Designing a nanobody against an Enterococcus faecium protein

The target is a PRD domain-containing protein from Enterococcus faecium.

Target sequence, possibly a single domain: MTESIGLASREYGFKINLVMHTAGMIERIVLNEPLTAEKEELDETVQDPFYKMLQNVIVPLEERVNLKIPLVESYYILRLIHNQLAKV

Starting nanobody binder, numbered sequentially: QVQLVESGGGLVQAGGSLRLSCAASGRGVEILSVGWFRQAPGKERDIVAAIRIRSGITYYADSVKGRFTISRDNAKNTVYLQMNSLKPEDTAVYYCNAVSENYPTGKHGLSWGQGTQVTVSS

Structure prediction before any mutation:
């Protein structure tokens, strides 16, 4: 019972964080205020085992909103996904 | 630093099976995700399957869905790729990689294994 409640809470918090990140991402792109990351971190992003899964979501989104989403956004989304699930 | 060691590759007839292993080790790190990739001669390295270690959430490339299964044994820090119904097109060097978090810094890192050859003869 307690584990089930804790698991549901972690999933809910993860979804909220993902939604908040996406809204911030759109604002950064529109205002031309990009996030930054080290070159090594960006190079590792395209090698992430879940990068392709994320691209399956990002590419349709780019088409829908007619915006290019910089690679650095994928870096932070993947980091959020990894950390959120690992820590909860 | 994380070290990854692949094993289980070899020569197999079409329709056969192999199980690959990716054993992970490293001090002061937590392995967050593991992926299996493959690279055929003259081709780019492509994702095959991935697993998130704590949750068990998986991803599969369309070309292997229903034939390959990725799994984990957290007690052994090992991730497996069960490959069934193998086809000649599956011939490649198979690599695992891992996303890790360094405990003291909280920084993520990505490490690759050296690869294991899988050859599927017709």

All structures and binding changes here are computed predictions, not laboratory measurements.

1. Does A to V at position 50 of the binder weaken predicted binding? Yes, greatly, and the starting design stays. In CDR2, A50 rests against the target's P49 and F50, whereas the valine variant has no reliable docked structure. The likely reason is that this spot fits a methyl group but leaves no room for a branched side chain.

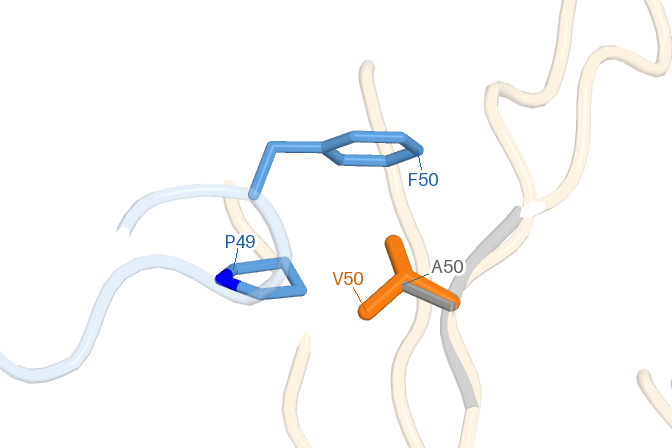
A to V at position 50, overlaid on the earlier pose, with the old side chain gray, the new one orange and target P49 and F50 blue. Only one of the repeated predictions is pictured each time, with dashes for its possible hydrogen bonds; a bond that most other predictions lack is treated as absent in the text.

2. True or false: with R to L at position 52 and P to D at position 104, the binder is predicted to bind less well. False; predicted binding is far better, and both mutations carry forward. In CDR2, L52 keeps arginine's packing against target F50, I81, H82 and L85 but gives up its backbone hydrogen bonds. Binder Y59 gains a hydrogen bond to target N56, while position 104 in CDR3 has no lasting contact either way. Leucine plausibly suits this mostly hydrophobic patch better than a charged group, though the mutations are not tested separately.

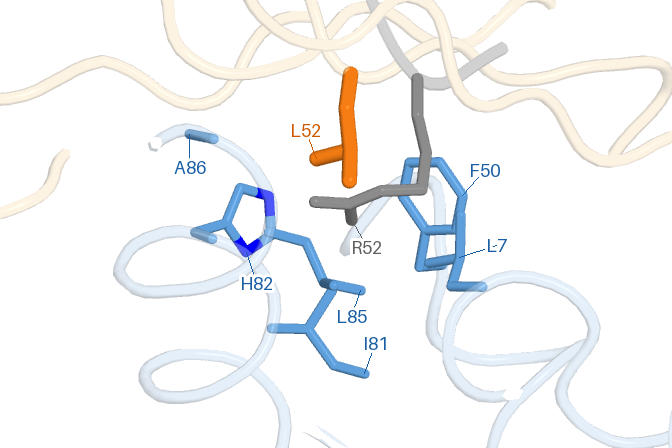
R to L at position 52, beside target F50, I81, H82 and L85.

3. Does the variant with S to A at position 55 outperform the best design so far? Yes, it is predicted to bind better and takes its place. This CDR2 serine grazes target L85 and A86; alanine also brushes R10 and V88, and binder L52 now reaches target A86. Removing a hydroxyl may suit these largely nonpolar surroundings, although the contacts are light.

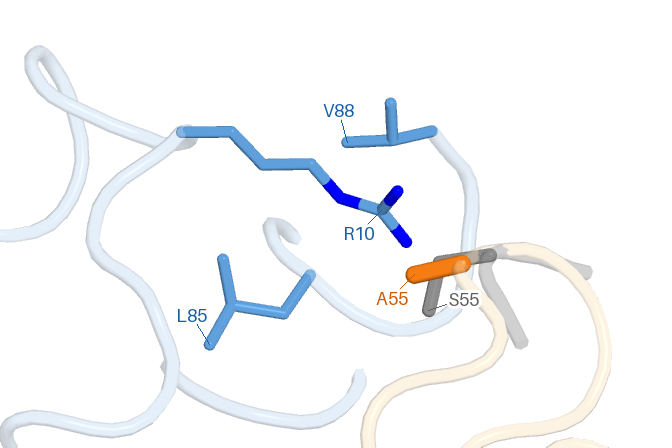
S to A at position 55, near target R10, L85 and V88.

4. Consider R to K at position 54. Does it raise, lower or preserve predicted binding? It roughly preserves it, and arginine stays. The CDR2 side chain shifts from target K87 to A86, and binder L52 loses its contact with A86. Both residues are long and positively charged, and their exact resting place seems to matter little.

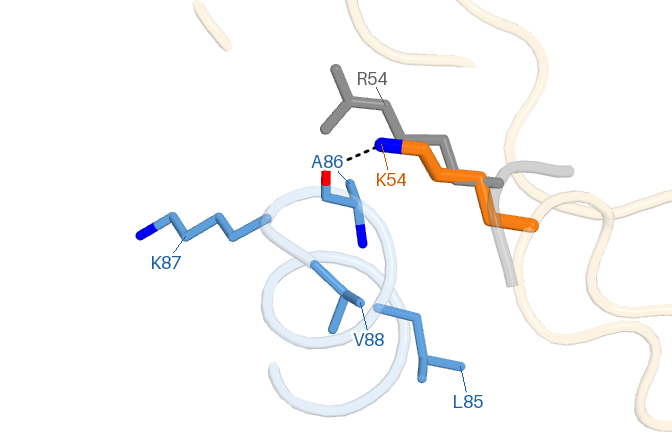
R to K at position 54, beside target A86 and K87.

5. Do R to F at position 54 and G to D at position 56 make the binder less effective? No; it is predicted to be about equally effective, and neither is kept. F54 spreads across target A86, K87 and V88, where arginine leans only on K87. Position 56, also in CDR2, remains without steady contact, and framework F37 loses target P49. A positive charge at 54 appears dispensable, but the broader packing brings this variant no net benefit.

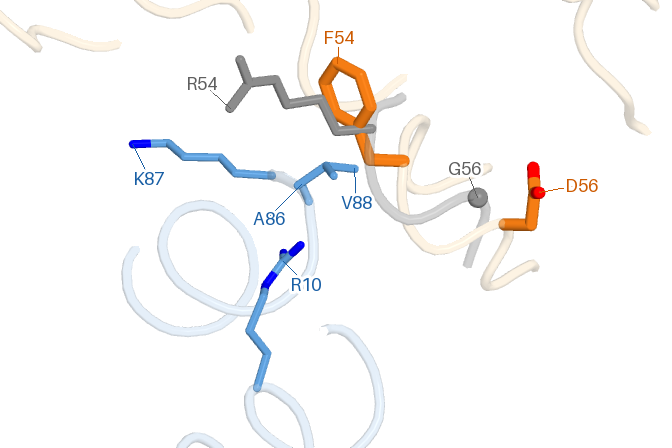
R to F at position 54 and G to D at position 56, with target A86, K87 and V88.

6. True or false: with A to F at position 55, predicted binding falls below that of the best design so far. False; it is about the same, so alanine stays. The ring replaces light touches with packing against target L7, R10 and L85, and binder E101 comes up against target K87. There seems to be room for a large hydrophobic group here, with little reward for filling it.

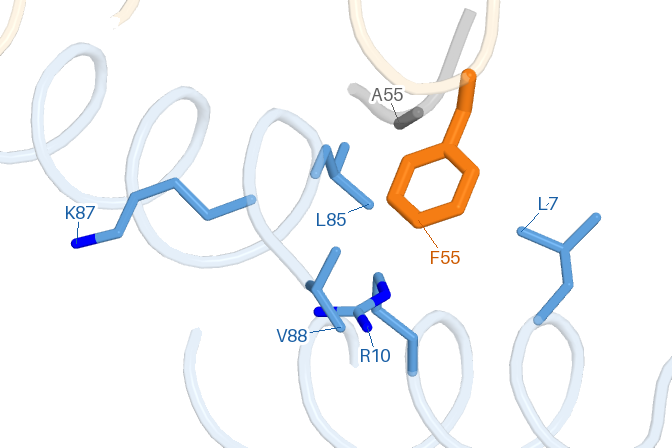
A to F at position 55, among target L7, R10 and L85.

7. Does the variant with I to Y at position 57 and N to R at position 97 outperform the best design so far? No, it is predicted to underperform badly and is dropped. In CDR2, tyrosine keeps isoleucine's contact with target L85, adds L7 and hydrogen-bonds to E11. In CDR3, R97 retains asparagine's hydrogen bond to the target Q47 backbone but leans on Q47 instead of P49. Losing P49 may matter, yet the contacts do not readily explain so large a fall or show which mutation causes it.

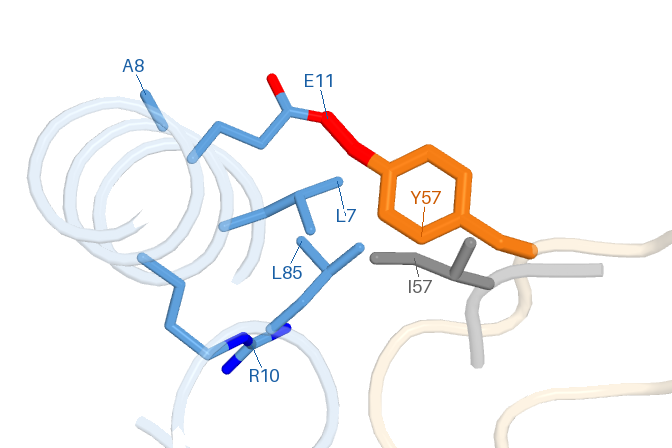
I to Y at position 57, beside target L7, E11 and L85.

8. Consider L to G at position 32 with T to D at position 58. Do they raise, lower or preserve predicted binding? They lower it, and neither is kept. L32 in CDR1 lies against target H82 and K87, while glycine only grazes A86. Position 58 in CDR2 has no steady contact before or after. Binder S33 and H108 pick up target P49 and Y75, respectively, but the L52 contact with A86 and the H108 hydrogen bond to N83 disappear. Losing leucine's packing is a plausible cause, though the aspartate may contribute.

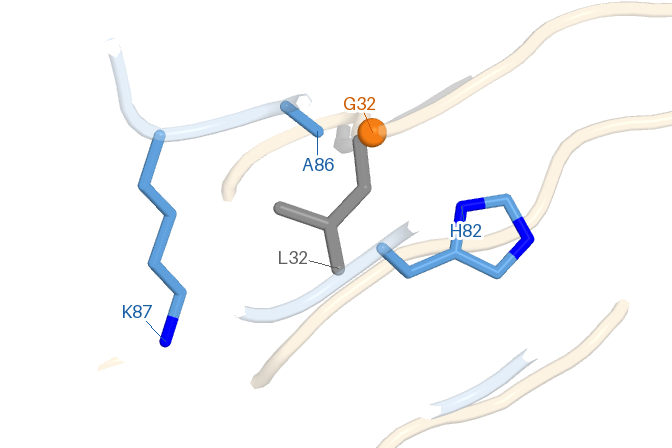
L to G at position 32, near target H82, A86 and K87.

9. Do L to T at position 32 and L to W at position 110 weaken predicted binding? Yes, sharply, and both leucines stay. L32 normally meets target H82 and K87, and L110 in CDR3 lies along target E44 and Q47. The variant cannot be placed on the target with confidence. Threonine may be too short or polar, or tryptophan too bulky, but the effects cannot be separated.

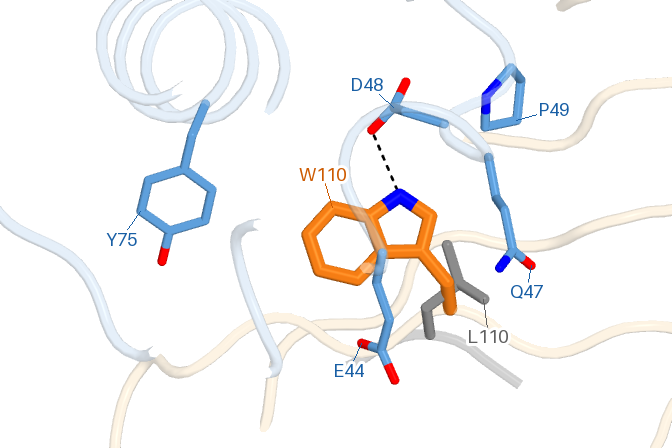
L to W at position 110, near target E44 and Q47.

10. True or false: with V to I at position 99, the binder is expected to bind less well. False; it is expected to bind about as well, and valine stays. Isoleucine keeps this CDR3 position's contacts with target P49 and H82 and adds D48, while binder L52 loses target A86. Either branched hydrophobic residue appears to fit.

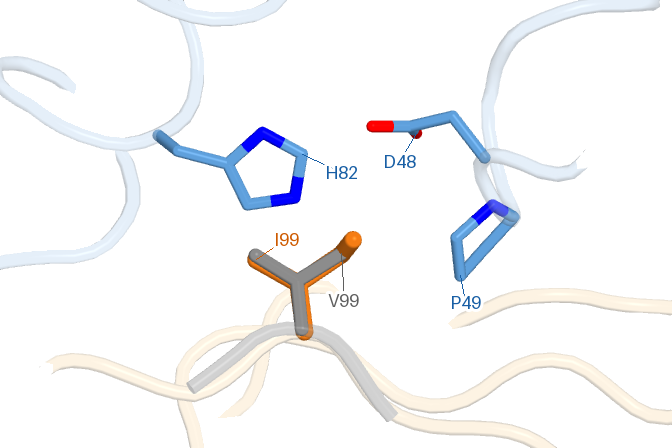
V to I at position 99, beside target D48, P49 and H82.

11. Does the variant with L to R at position 52 and I to P at position 57 outperform the best design so far? No, its predicted binding is far worse, and it is discarded. The restored arginine keeps target F50 and L85 and hydrogen-bonds to the H82 backbone, but loses leucine's packing on I81 and A86. Proline gives up target L85 and just brushes F50. Binder H108 gains target R79, while Y59 loses its bond to N56 and N97 loses P49. This fits a preference for hydrophobic packing around target L85, although proline could also distort CDR2.

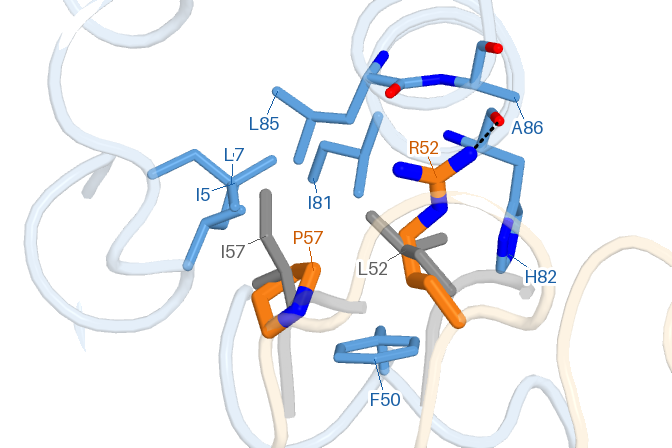
L to R at position 52 and I to P at position 57, with target F50, I81, H82 and L85.

12. Consider V to T at position 34 with V to S at position 99. Do they raise, lower or preserve predicted binding? They lower it, and both valines stay. Position 34 in CDR1 only grazes target P49 either way. S99 holds on to target H82 but loses P49. Binder S33 gains P49, while L52 loses target A86 and H108 its bond to N83. Since isoleucine is tolerated at 99, serine may be too small and polar to cover the proline ring, though T34 could share responsibility.

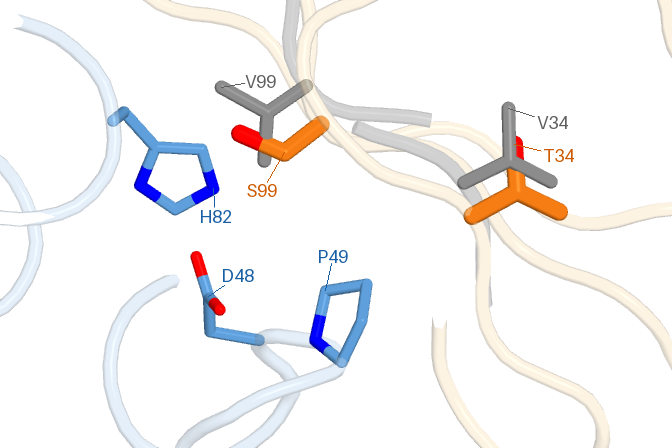
V to S at position 99 and V to T at position 34, near target P49 and H82.

13. Does L to W at position 32 make the binder less effective? Yes, it is predicted to be less effective, so leucine stays. Tryptophan adds target N83 and A86 to leucine's H82 and K87 contacts. However, binder L52 loses A86 and binder H108 loses its hydrogen bond to N83. The large ring may gain its contacts by crowding out its neighbors.

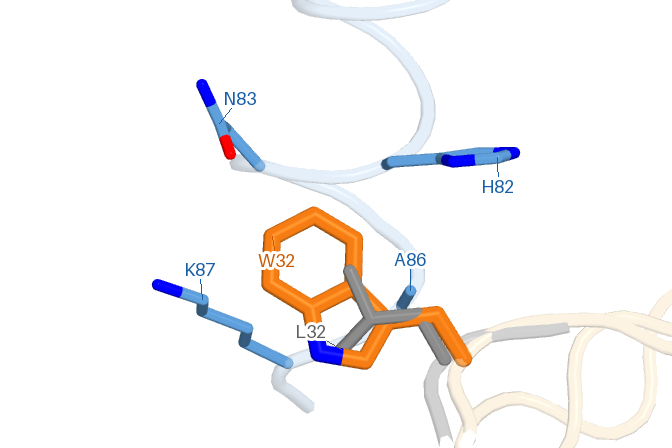
L to W at position 32, among target H82, N83, A86 and K87.

14. True or false: with I to P at position 53 and D to P at position 104, predicted binding falls below that of the best design so far. False; it improves, and both mutations carry forward, restoring the original P104. Neither position touches the target steadily before or after. Binder S33 gains target P49, but it also does so in weaker variants, so the contacts do not explain the improvement. Prolines may help by stiffening CDR2 and CDR3.

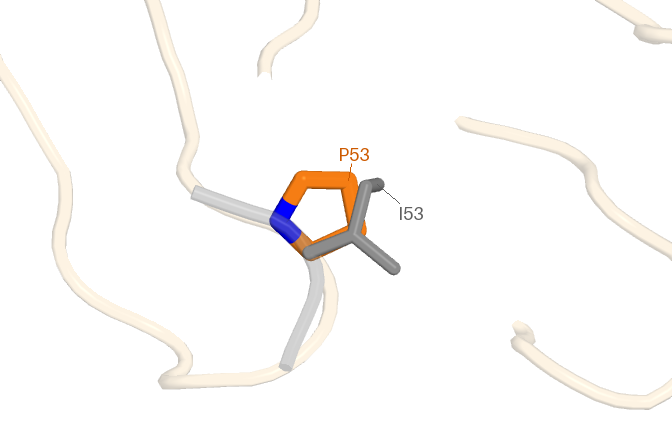
I to P at position 53, with no target residue close enough to draw.

15. Does the variant with L to T at position 32 and Y to W at position 59 outperform the best design so far? No, it is predicted to do far worse and is set aside. Its docking is too uncertain to read new contacts. The mutations put at risk L32's packing on target H82 and K87, and CDR2 Y59's packing on target F50, K52 and M53. Tryptophan also lacks the tyrosine hydroxyl, a likely partner for target N56. Threonine at 32 appears in an earlier poor variant too, so tryptophan cannot be singled out.

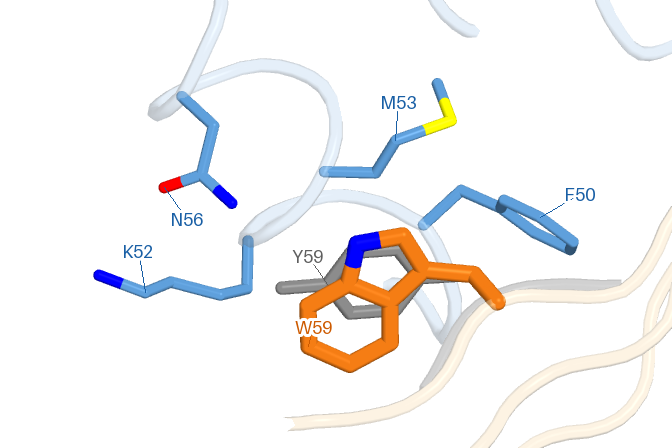
Y to W at position 59, overlaid on the earlier pose, with target F50, K52, M53 and N56.

16. Consider V to F at position 29 with H to V at position 108. Do they raise, lower or preserve predicted binding? They lower it greatly, and neither is kept. V29 in CDR1 has no steady target contact, and H108 in CDR3 now only skims target R79, H82 and N83. No dependable complex emerges for the variant. Such light contacts do not explain the loss, which might instead reflect altered loop shapes.

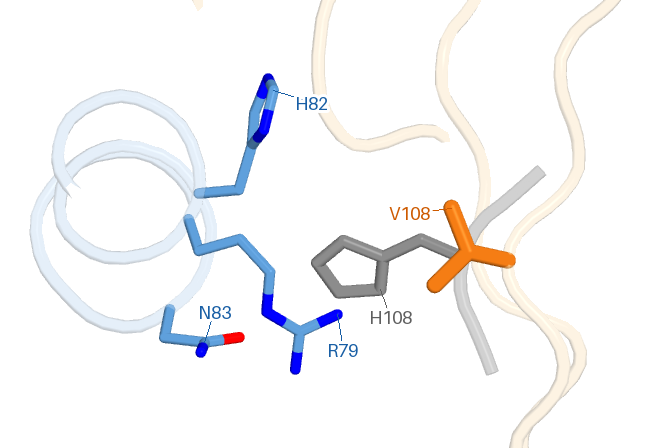
H to V at position 108, overlaid on the earlier pose, with target R79, H82 and N83.

17. Do R to M at position 54 and N to Q at position 97 weaken predicted binding? Yes, severely, and both are dropped. R54 rests on target K87 and hydrogen-bonds to its backbone, while N97 bonds to the target Q47 backbone and touches P49. The variant has no trustworthy binding geometry. Position 54 has tolerated other residues, whereas both variants that lengthen 97 fare badly, so glutamine is the stronger suspect, though it is not tested alone.

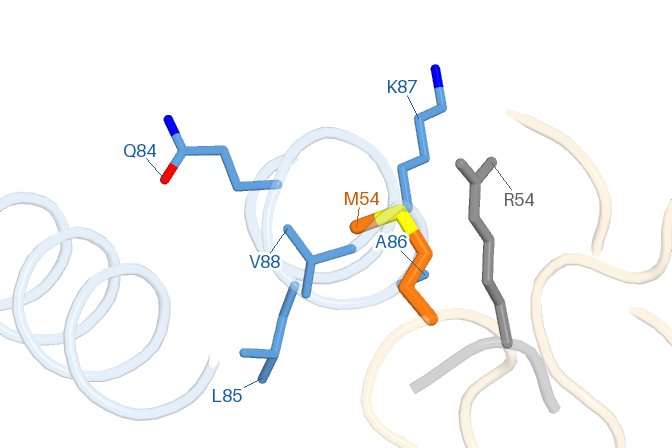
R to M at position 54, overlaid on the earlier pose, near target A86, K87 and V88.

18. True or false: with L to M at position 32 and L to N at position 110, the binder is expected to bind less well. True, much less well, and the leucines stay. Their contacts, L32 with target H82 and K87 and L110 with target E44 and Q47, give way to an uncertain placement. Asparagine offers less nonpolar surface and methionine is more flexible than leucine, so either might loosen the fit.

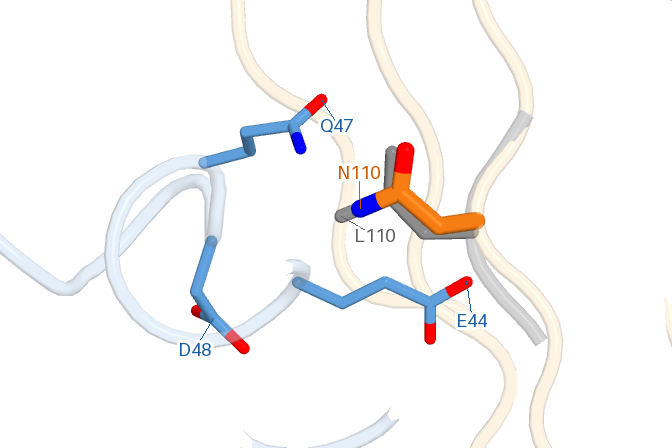
L to N at position 110, overlaid on the earlier pose, with target E44, Q47 and D48.

19. Does the variant with A to S at position 55 and E to P at position 101 outperform the best design so far? No, it is predicted to underperform by a wide margin and is not kept. A55 lightly touches target R10, L85 and A86, and E101 in CDR3 forms a salt bridge with target K87. The variant does not dock convincingly. Serine reverses an earlier gain, while proline removes the negative charge and constrains the backbone, so both may contribute.

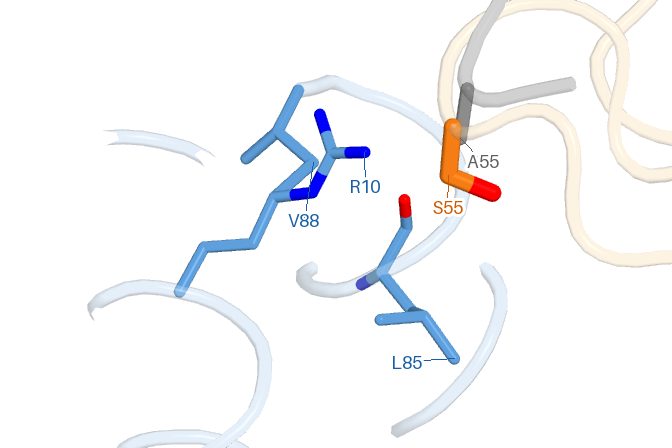
A to S at position 55, overlaid on the earlier pose, with target R10, L85 and V88.

The best design overall is variant 14, which has a confidently modelled interface and far better predicted binding than the start. Its net mutations are R to L at position 52, I to P at position 53 and S to A at position 55.

Final sequence: QVQLVESGGGLVQAGGSLRLSCAASGRGVEILSVGWFRQAPGKERDIVAAILPRAGITYYADSVKGRFTISRDNAKNTVYLQMNSLKPEDTAVYYCNAVSENYPTGKHGLSWGQGTQVTVSS

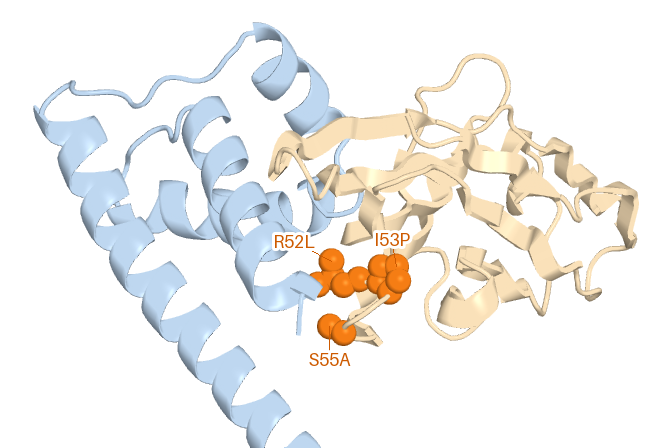
The final complex, with the target pale blue, the binder pale orange and side chains that differ from the start as orange spheres.

The predictions favor a binder that closely covers the target's P49 and F50 loop and the helical patch from I81 to K87. At the loop, they favor a small alanine at binder position 50 and valine or isoleucine at 99, alongside S33, F37, I47 and Y59. At the helix, they favor medium-sized hydrophobic residues, namely L32, L52 and I57, with alanine or phenylalanine rather than serine at 55. Proline at 53 accompanies a gain without steady target contact, and position 54 accepts several chemistries.

The favored design also has polar links from binder S33 to target H82, Y59 to N56, N97 and W112 to Q47, and E101 to K87, with L110 lying along target E44 and Q47.

The predictions argue most directly against valine at 50 and tryptophan at 32. Paired mutations also caution against shrinking 32 or 99, lengthening 97, restoring arginine at 52, or replacing I57, Y59, E101, H108 or L110. Throughout, they favor a side chain that fits its site over one that simply reaches more of the target.